The target is a LuxR C-terminal-related transcriptional regulator from Cytophagales, possibly just one domain of the protein. The binder is an antibody Fv.

Target sequence: MRKIKEEVVLTSREKEVLGLILKEFTAREIADKLFIAQSTVETHRKNLIHKTGVRNTMGLVKYGVEHGF

Starting design: VH: EVQLQQPGPVLVKPGPSVKISCKASGFTFTEYVIHWVKQSHGKSLEWIGLVNLEDLETYYNQQFKGKATLTVDTSSSTAYMDLNSLTSEDSAVYYCTRTKSGEQYMDVWGTGTTVTVSS VL: QIVLTQSPALMAASPGEKVTITCSVSSSVSTEYFHWYQQKSETSPKPWIYGASNLASGVPVRFSGSGSGTSYSLTISSMEAEDAATYYCQQKRGHQLTFGGGTKLEIK

The site is a loop, F35 to A37, flanked by helices carrying R13, D32, K33, T40 and H44. Binder residues take H: or L: for the heavy or light chain, numbered sequentially along each; target residues have no prefix. Every structure and outcome here is computed, with no experiment to confirm it. Each step modifies the working design, the best so far, and is compared with it.

Does H:G102→S + L:Y33→W + L:K92→R weaken predicted binding? Yes, and we keep the starting design. L:K92 originally hydrogen-bonds to the D32 backbone and lies against F35, while the other two only graze the target. The variant cannot be placed reliably. All three side chains grow, so crowding is possible, but no single one can be blamed.

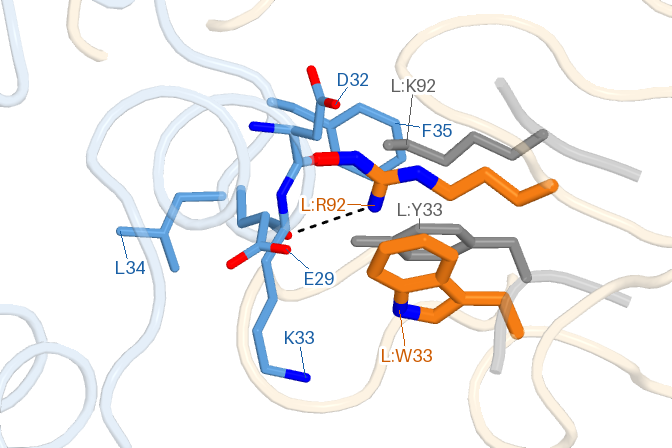
L:K92→R and L:Y33→W near D32, K33 and F35, with old side chains in gray, new ones in orange and target residues in blue. Only one of the repeated predictions is pictured each time, with dashes for its possible hydrogen bonds; some don't hold up in repeat predictions, and the text doesn't count them.

Is L:H95→K expected to increase affinity? Yes, and it joins the working design. Like the histidine, this CDR-L3 lysine touches F35 and hydrogen-bonds to the I36 backbone. It also packs against D32 and I36 and forms a salt bridge with D32, a likely source of the gain. H:E57 and L:L97 come into contact too.

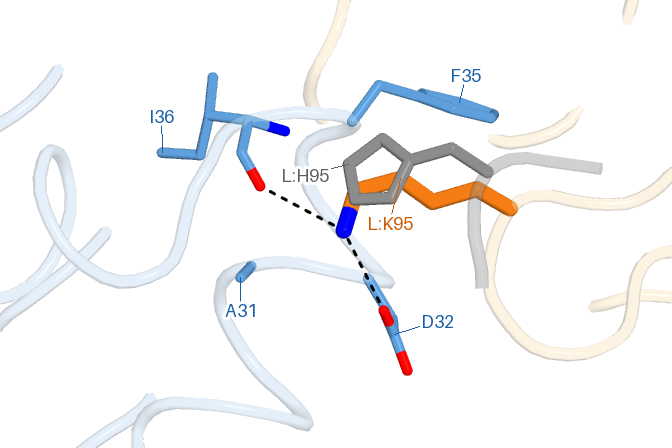
L:H95→K beside D32, F35 and I36.

Is the H:D55→E variant predicted to bind more strongly or more weakly? More strongly, so we carry it forward. One extra carbon lets this CDR-H2 acid reach R13 and H44, taking over a salt bridge and a hydrogen bond from H:E54. H:E57 picks up the aspartate's bonds to T40 and the A37 backbone. The benefit may lie in this whole rearrangement.

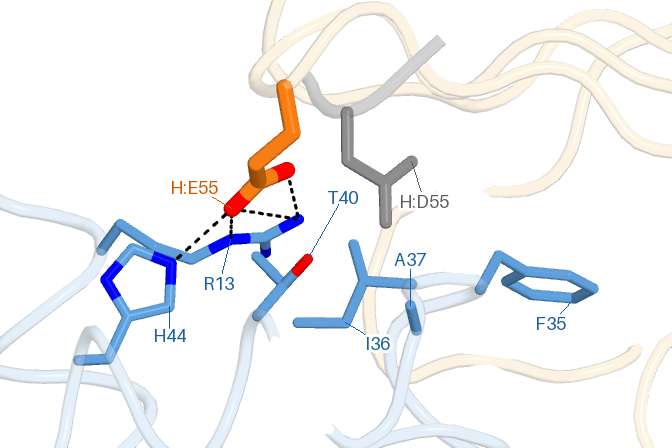
H:D55→E among R13, I36, A37, T40 and H44.

Does H:V33→S help predicted binding, hurt it, or neither? Neither, and the valine stays. In CDR-H1 it rests against F35, which serine hardly reaches, and H:T99 loses its F35 contact as well. This part of the packing appears dispensable.

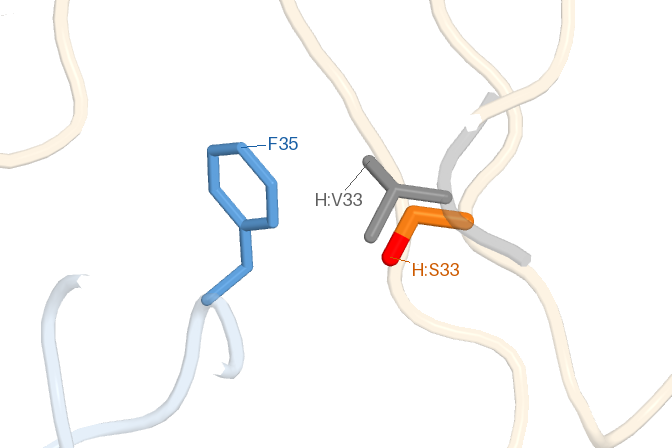
H:V33→S next to F35.

Does H:L50→V + H:E54→K + H:G102→D make for a weaker binder in the model? No, a stronger one, and all three enter the working design. H:V50 still touches F35, and H:D102 finds no lasting partner. H:K54 adds a salt bridge to E16 and a hydrogen bond to S12, despite sitting near the positive R13. Elsewhere, H:Y59 meets F35 and L:Y33 bonds to K33, while H:S101 lets go of R13. The lysine is a tempting explanation, but it is never tested alone.

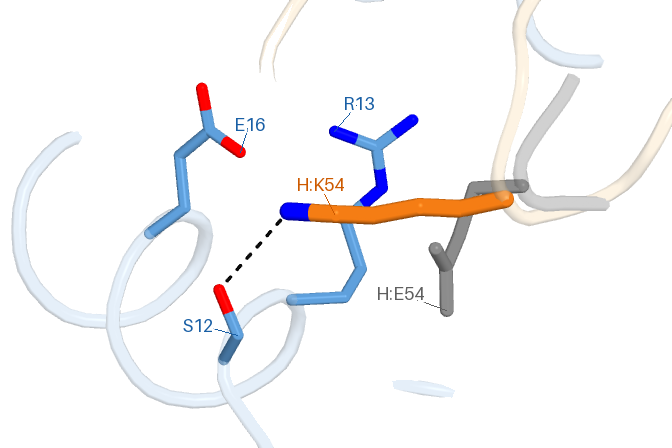
H:E54→K with S12, R13 and E16.

Should we expect higher affinity from H:V33→I + H:E55→D + L:K95→F? No, a large drop is expected, so we discard it. Isoleucine adds contact with L34 and aspartate still bonds to R13 and H44, but it no longer packs against R13. Phenylalanine can make neither the D32 salt bridge nor the I36 backbone bond. Several losses may be adding up.

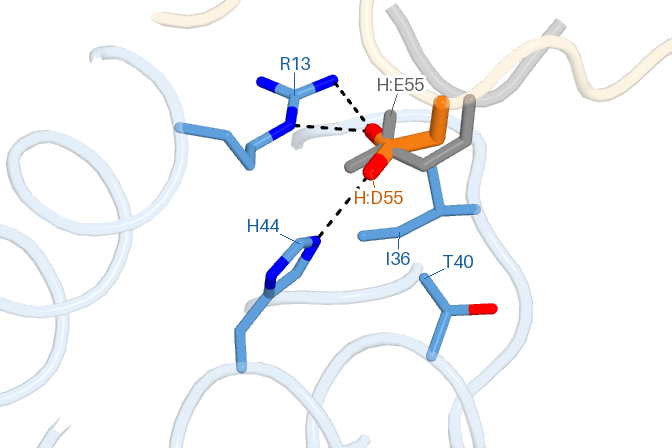
H:E55→D facing R13, I36, T40 and H44.

Which describes the prediction for H:E55→G, stronger or weaker? Much weaker, and the glutamate stays. Glycine has no side chain to pair with R13, bond to H44 or cover I36 and T40, and it makes the loop more flexible. No dependable pose emerges, suggesting that this glutamate is an anchor.

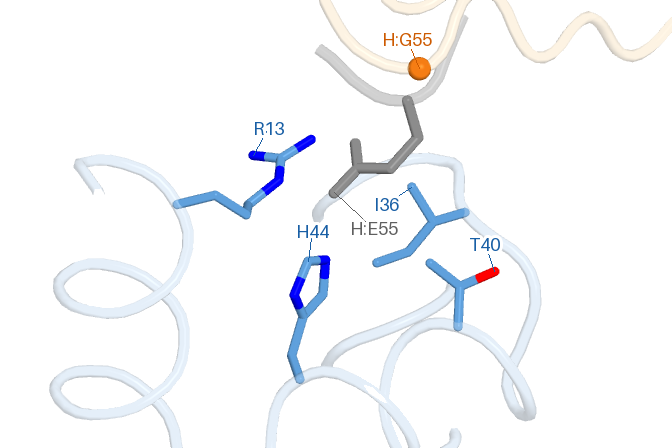
H:E55→G overlaid on the working design's pose, with R13, I36, T40 and H44.

How does H:E57→K rate for modelled binding: helpful, harmful or neutral? Harmful, so it is dropped. The CDR-H2 glutamate lies on I36 and hydrogen-bonds to T40 and the A37 backbone, whereas lysine merely brushes F35. A backbone NH needs an acceptor, which lysine's amine cannot supply, and that may explain the loss.

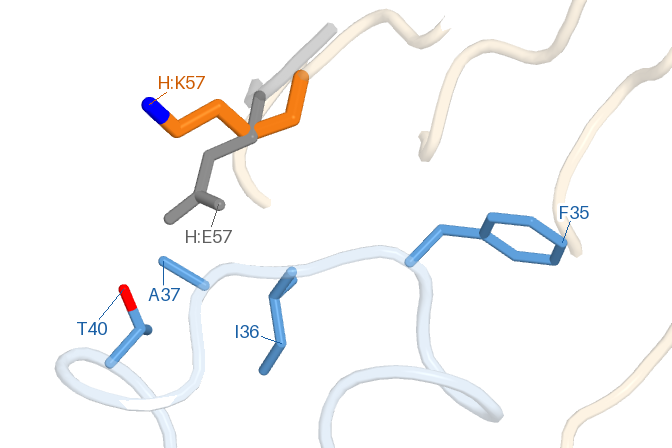
H:E57→K near F35, I36, A37 and T40.

Does H:Q104→D weaken computed binding? Yes, greatly, and we retain the glutamine. From CDR-H3 it hydrogen-bonds to the backbone of K33. An acid near a lysine sounds attractive, but aspartate is shorter and cannot donate a hydrogen bond to a backbone carbonyl. That is only a possible cause, since the variant has no trustworthy pose.

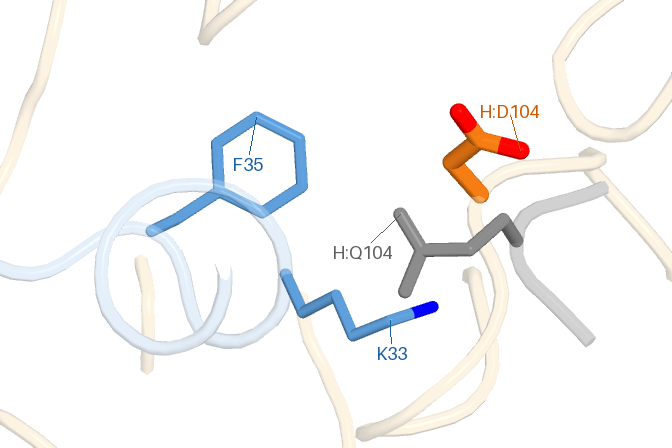
H:Q104→D overlaid on the working design's pose, with K33 and F35.

Is H:N52→F expected to raise affinity? No, a steep fall is expected, and we leave it out. This CDR-H2 asparagine hydrogen-bonds to the F35 backbone. Phenylalanine cannot, and its ring may be too large for the space. Again the binder fails to settle into a clear position.

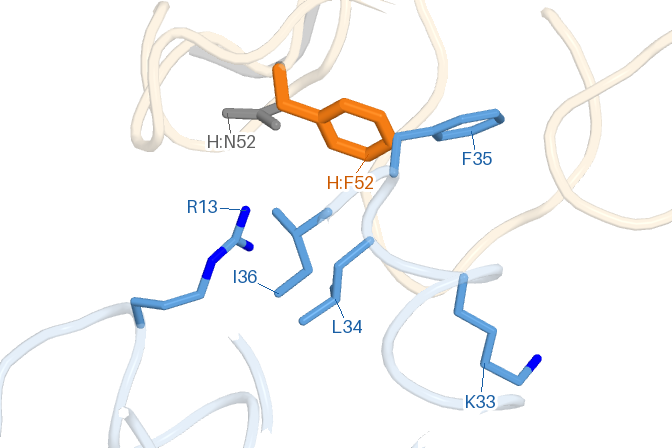
H:N52→F overlaid on the working design's pose, with R13, L34, F35 and I36.

Is the H:Y59→F variant a stronger or a weaker binder in the model? Neither; it is about equivalent, and tyrosine remains. Both rings, at the edge of CDR-H2, pack against F35 and I36. The hydrogen bond to the A37 backbone disappears with the hydroxyl, apparently at little cost.

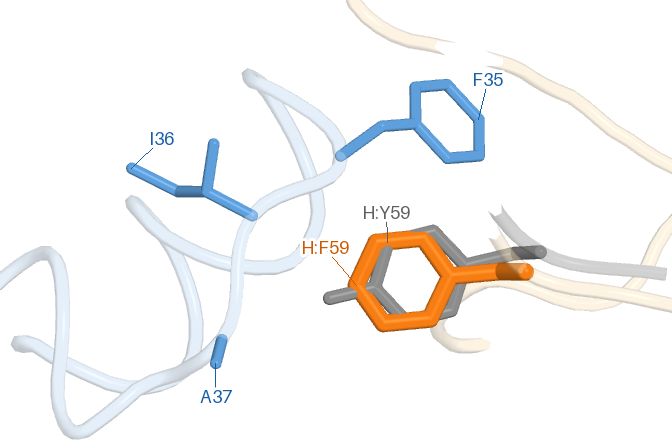
H:Y59→F against F35, I36 and A37.

Is L:K95→F by itself helpful, harmful or neutral for predicted binding? Harmful, so the lysine stays. The ring touches A31, F35 and I36 but gives up the D32 salt bridge and the I36 backbone bond. Nonpolar contact seems a poor substitute. The decline is smaller than with H:V33→I + H:E55→D alongside, implying that this pair added to the earlier loss.

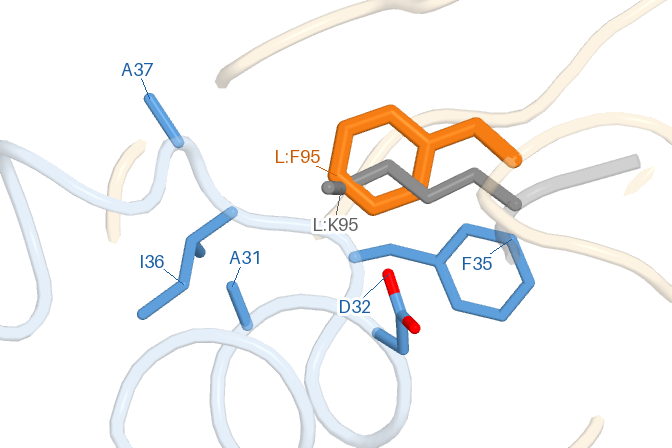
L:K95→F beside A31, D32, F35 and I36.

Does H:V33→I + H:E55→D + L:K95→H make predicted binding weaker? Yes, by a wide margin, and we set it aside. Isoleucine keeps the F35 contact and histidine keeps the I36 backbone bond, but the D32 salt bridge goes and aspartate loses touch with T40. Two of these mutations reverse earlier gains, which probably contributes.

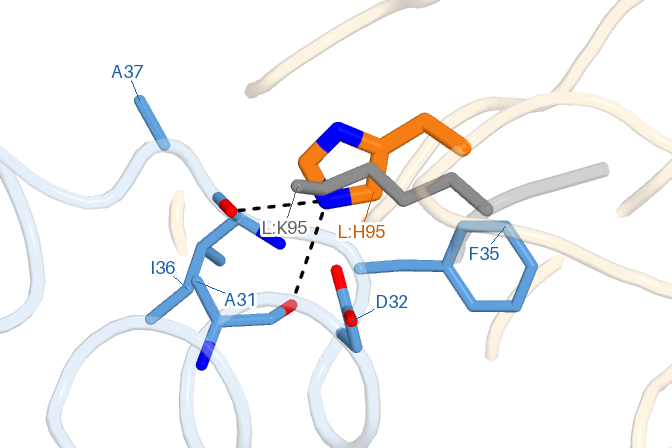
L:K95→H with D32, F35 and I36.

Is an affinity gain expected from H:H35→F + L:Y33→R + L:L97→M? No, a large loss, so the working design stands. H:F35 touches the target's F35 as histidine did, but methionine loses leucine's hold on that ring. In CDR-L1, arginine replaces a hydrogen bond to K33 with a nearby positive charge. Repulsion and looser packing could both matter.

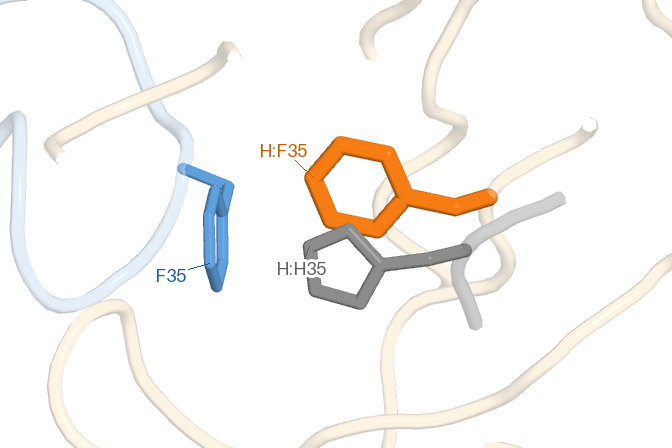
H:H35→F next to the target's F35.

Stronger or weaker: what is predicted for H:V50→L + H:E55→D + L:K95→H? Much weaker, and we do not adopt it. All three restore starting residues. Leucine and aspartate keep their predecessors' contacts, while histidine loses D32, and H:Y59 and L:L97 slip off F35. The contacts do not fully explain so large a drop.

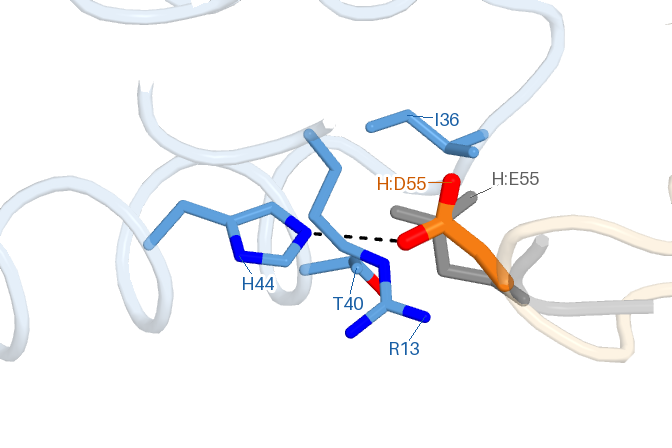
H:E55→D with R13, I36, T40 and H44.

Does H:E57→Y + H:S101→A + L:K95→Y help, hurt or leave modelled binding alone? It hurts badly and is discarded. H:Y57 keeps the T40 hydrogen bond but not the one to the A37 backbone, and alanine removes serine's bond to E16. L:Y95 gains a hydrogen bond to R28 but forms no salt bridge with D32. The new contacts seem unable to offset these losses.

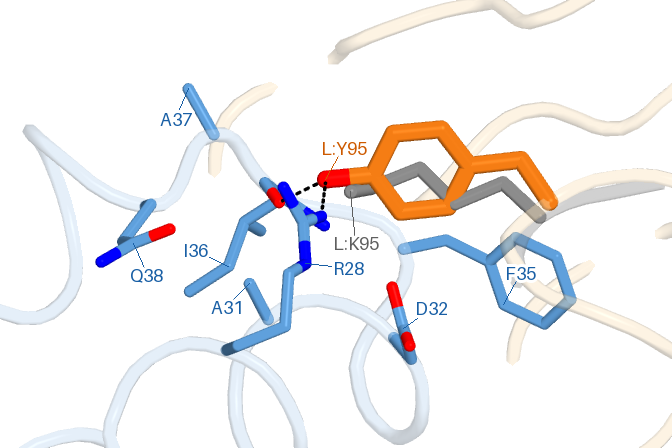
L:K95→Y near R28, D32, F35 and I36.

Does H:V33→I + H:E57→R + L:L97→V yield a weaker predicted binder? Yes, far weaker, so the working design is unchanged. Two side chains touching F35 change shape, and the acid bonding to A37 and T40 turns positive. The result fits the earlier trouble with H:E57→K, but there is no reliable pose and the three effects cannot be separated.

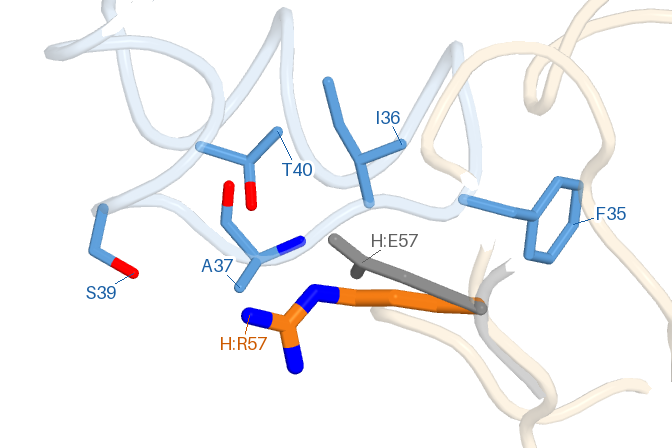
H:E57→R overlaid on the working design's pose, with I36, A37 and T40.

The best design overall carries H:L50→V + H:E54→K + H:D55→E + H:G102→D + L:H95→K. It has a confidently modelled interface and is predicted to bind far better than the starting design.

Final design: VH: EVQLQQPGPVLVKPGPSVKISCKASGFTFTEYVIHWVKQSHGKSLEWIGVVNLKELETYYNQQFKGKATLTVDTSSSTAYMDLNSLTSEDSAVYYCTRTKSDEQYMDVWGTGTTVTVSS VL: QIVLTQSPALMAASPGEKVTITCSVSSSVSTEYFHWYQQKSETSPKPWIYGASNLASGVPVRFSGSGSGTSYSLTISSMEAEDAATYYCQQKRGKQLTFGGGTKLEIK

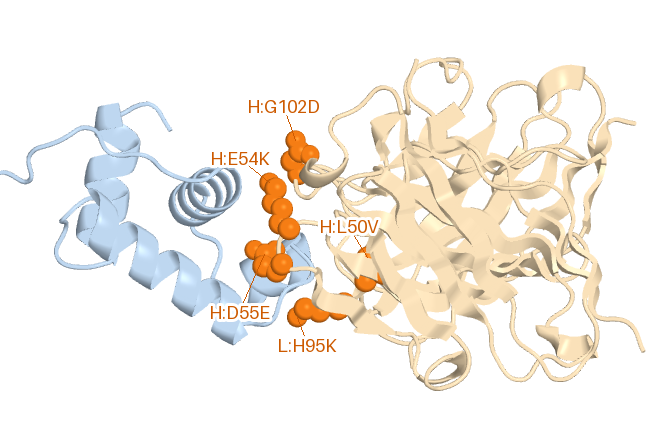
The final complex, with the target in pale blue, the binder in pale orange and side chains that differ from the start as orange spheres.

For this target, the predictions favor enclosing F35 while supplying well-placed polar partners around it. H:H35, H:V50, H:Y59, L:K92 and L:L97 help surround the ring, with some freedom at the edges: H:V33 tolerates serine and H:Y59 can lose its hydroxyl.

The clearest preferences are lysine at L:95 for D32, the long acid glutamate at H:55 for R13 and H44, and glutamate at H:57 for A37 and T40. The amides H:N52 and H:Q104 appear important for holding the target's backbone. Lysine at H:54 suits E16, though that evidence comes from a combination.

The predictions argue against aromatic rings at L:95 or H:52, shortening H:55, a positive charge at H:57 and aspartate at H:104. More tentatively, they also discourage placing a positive charge beside K33.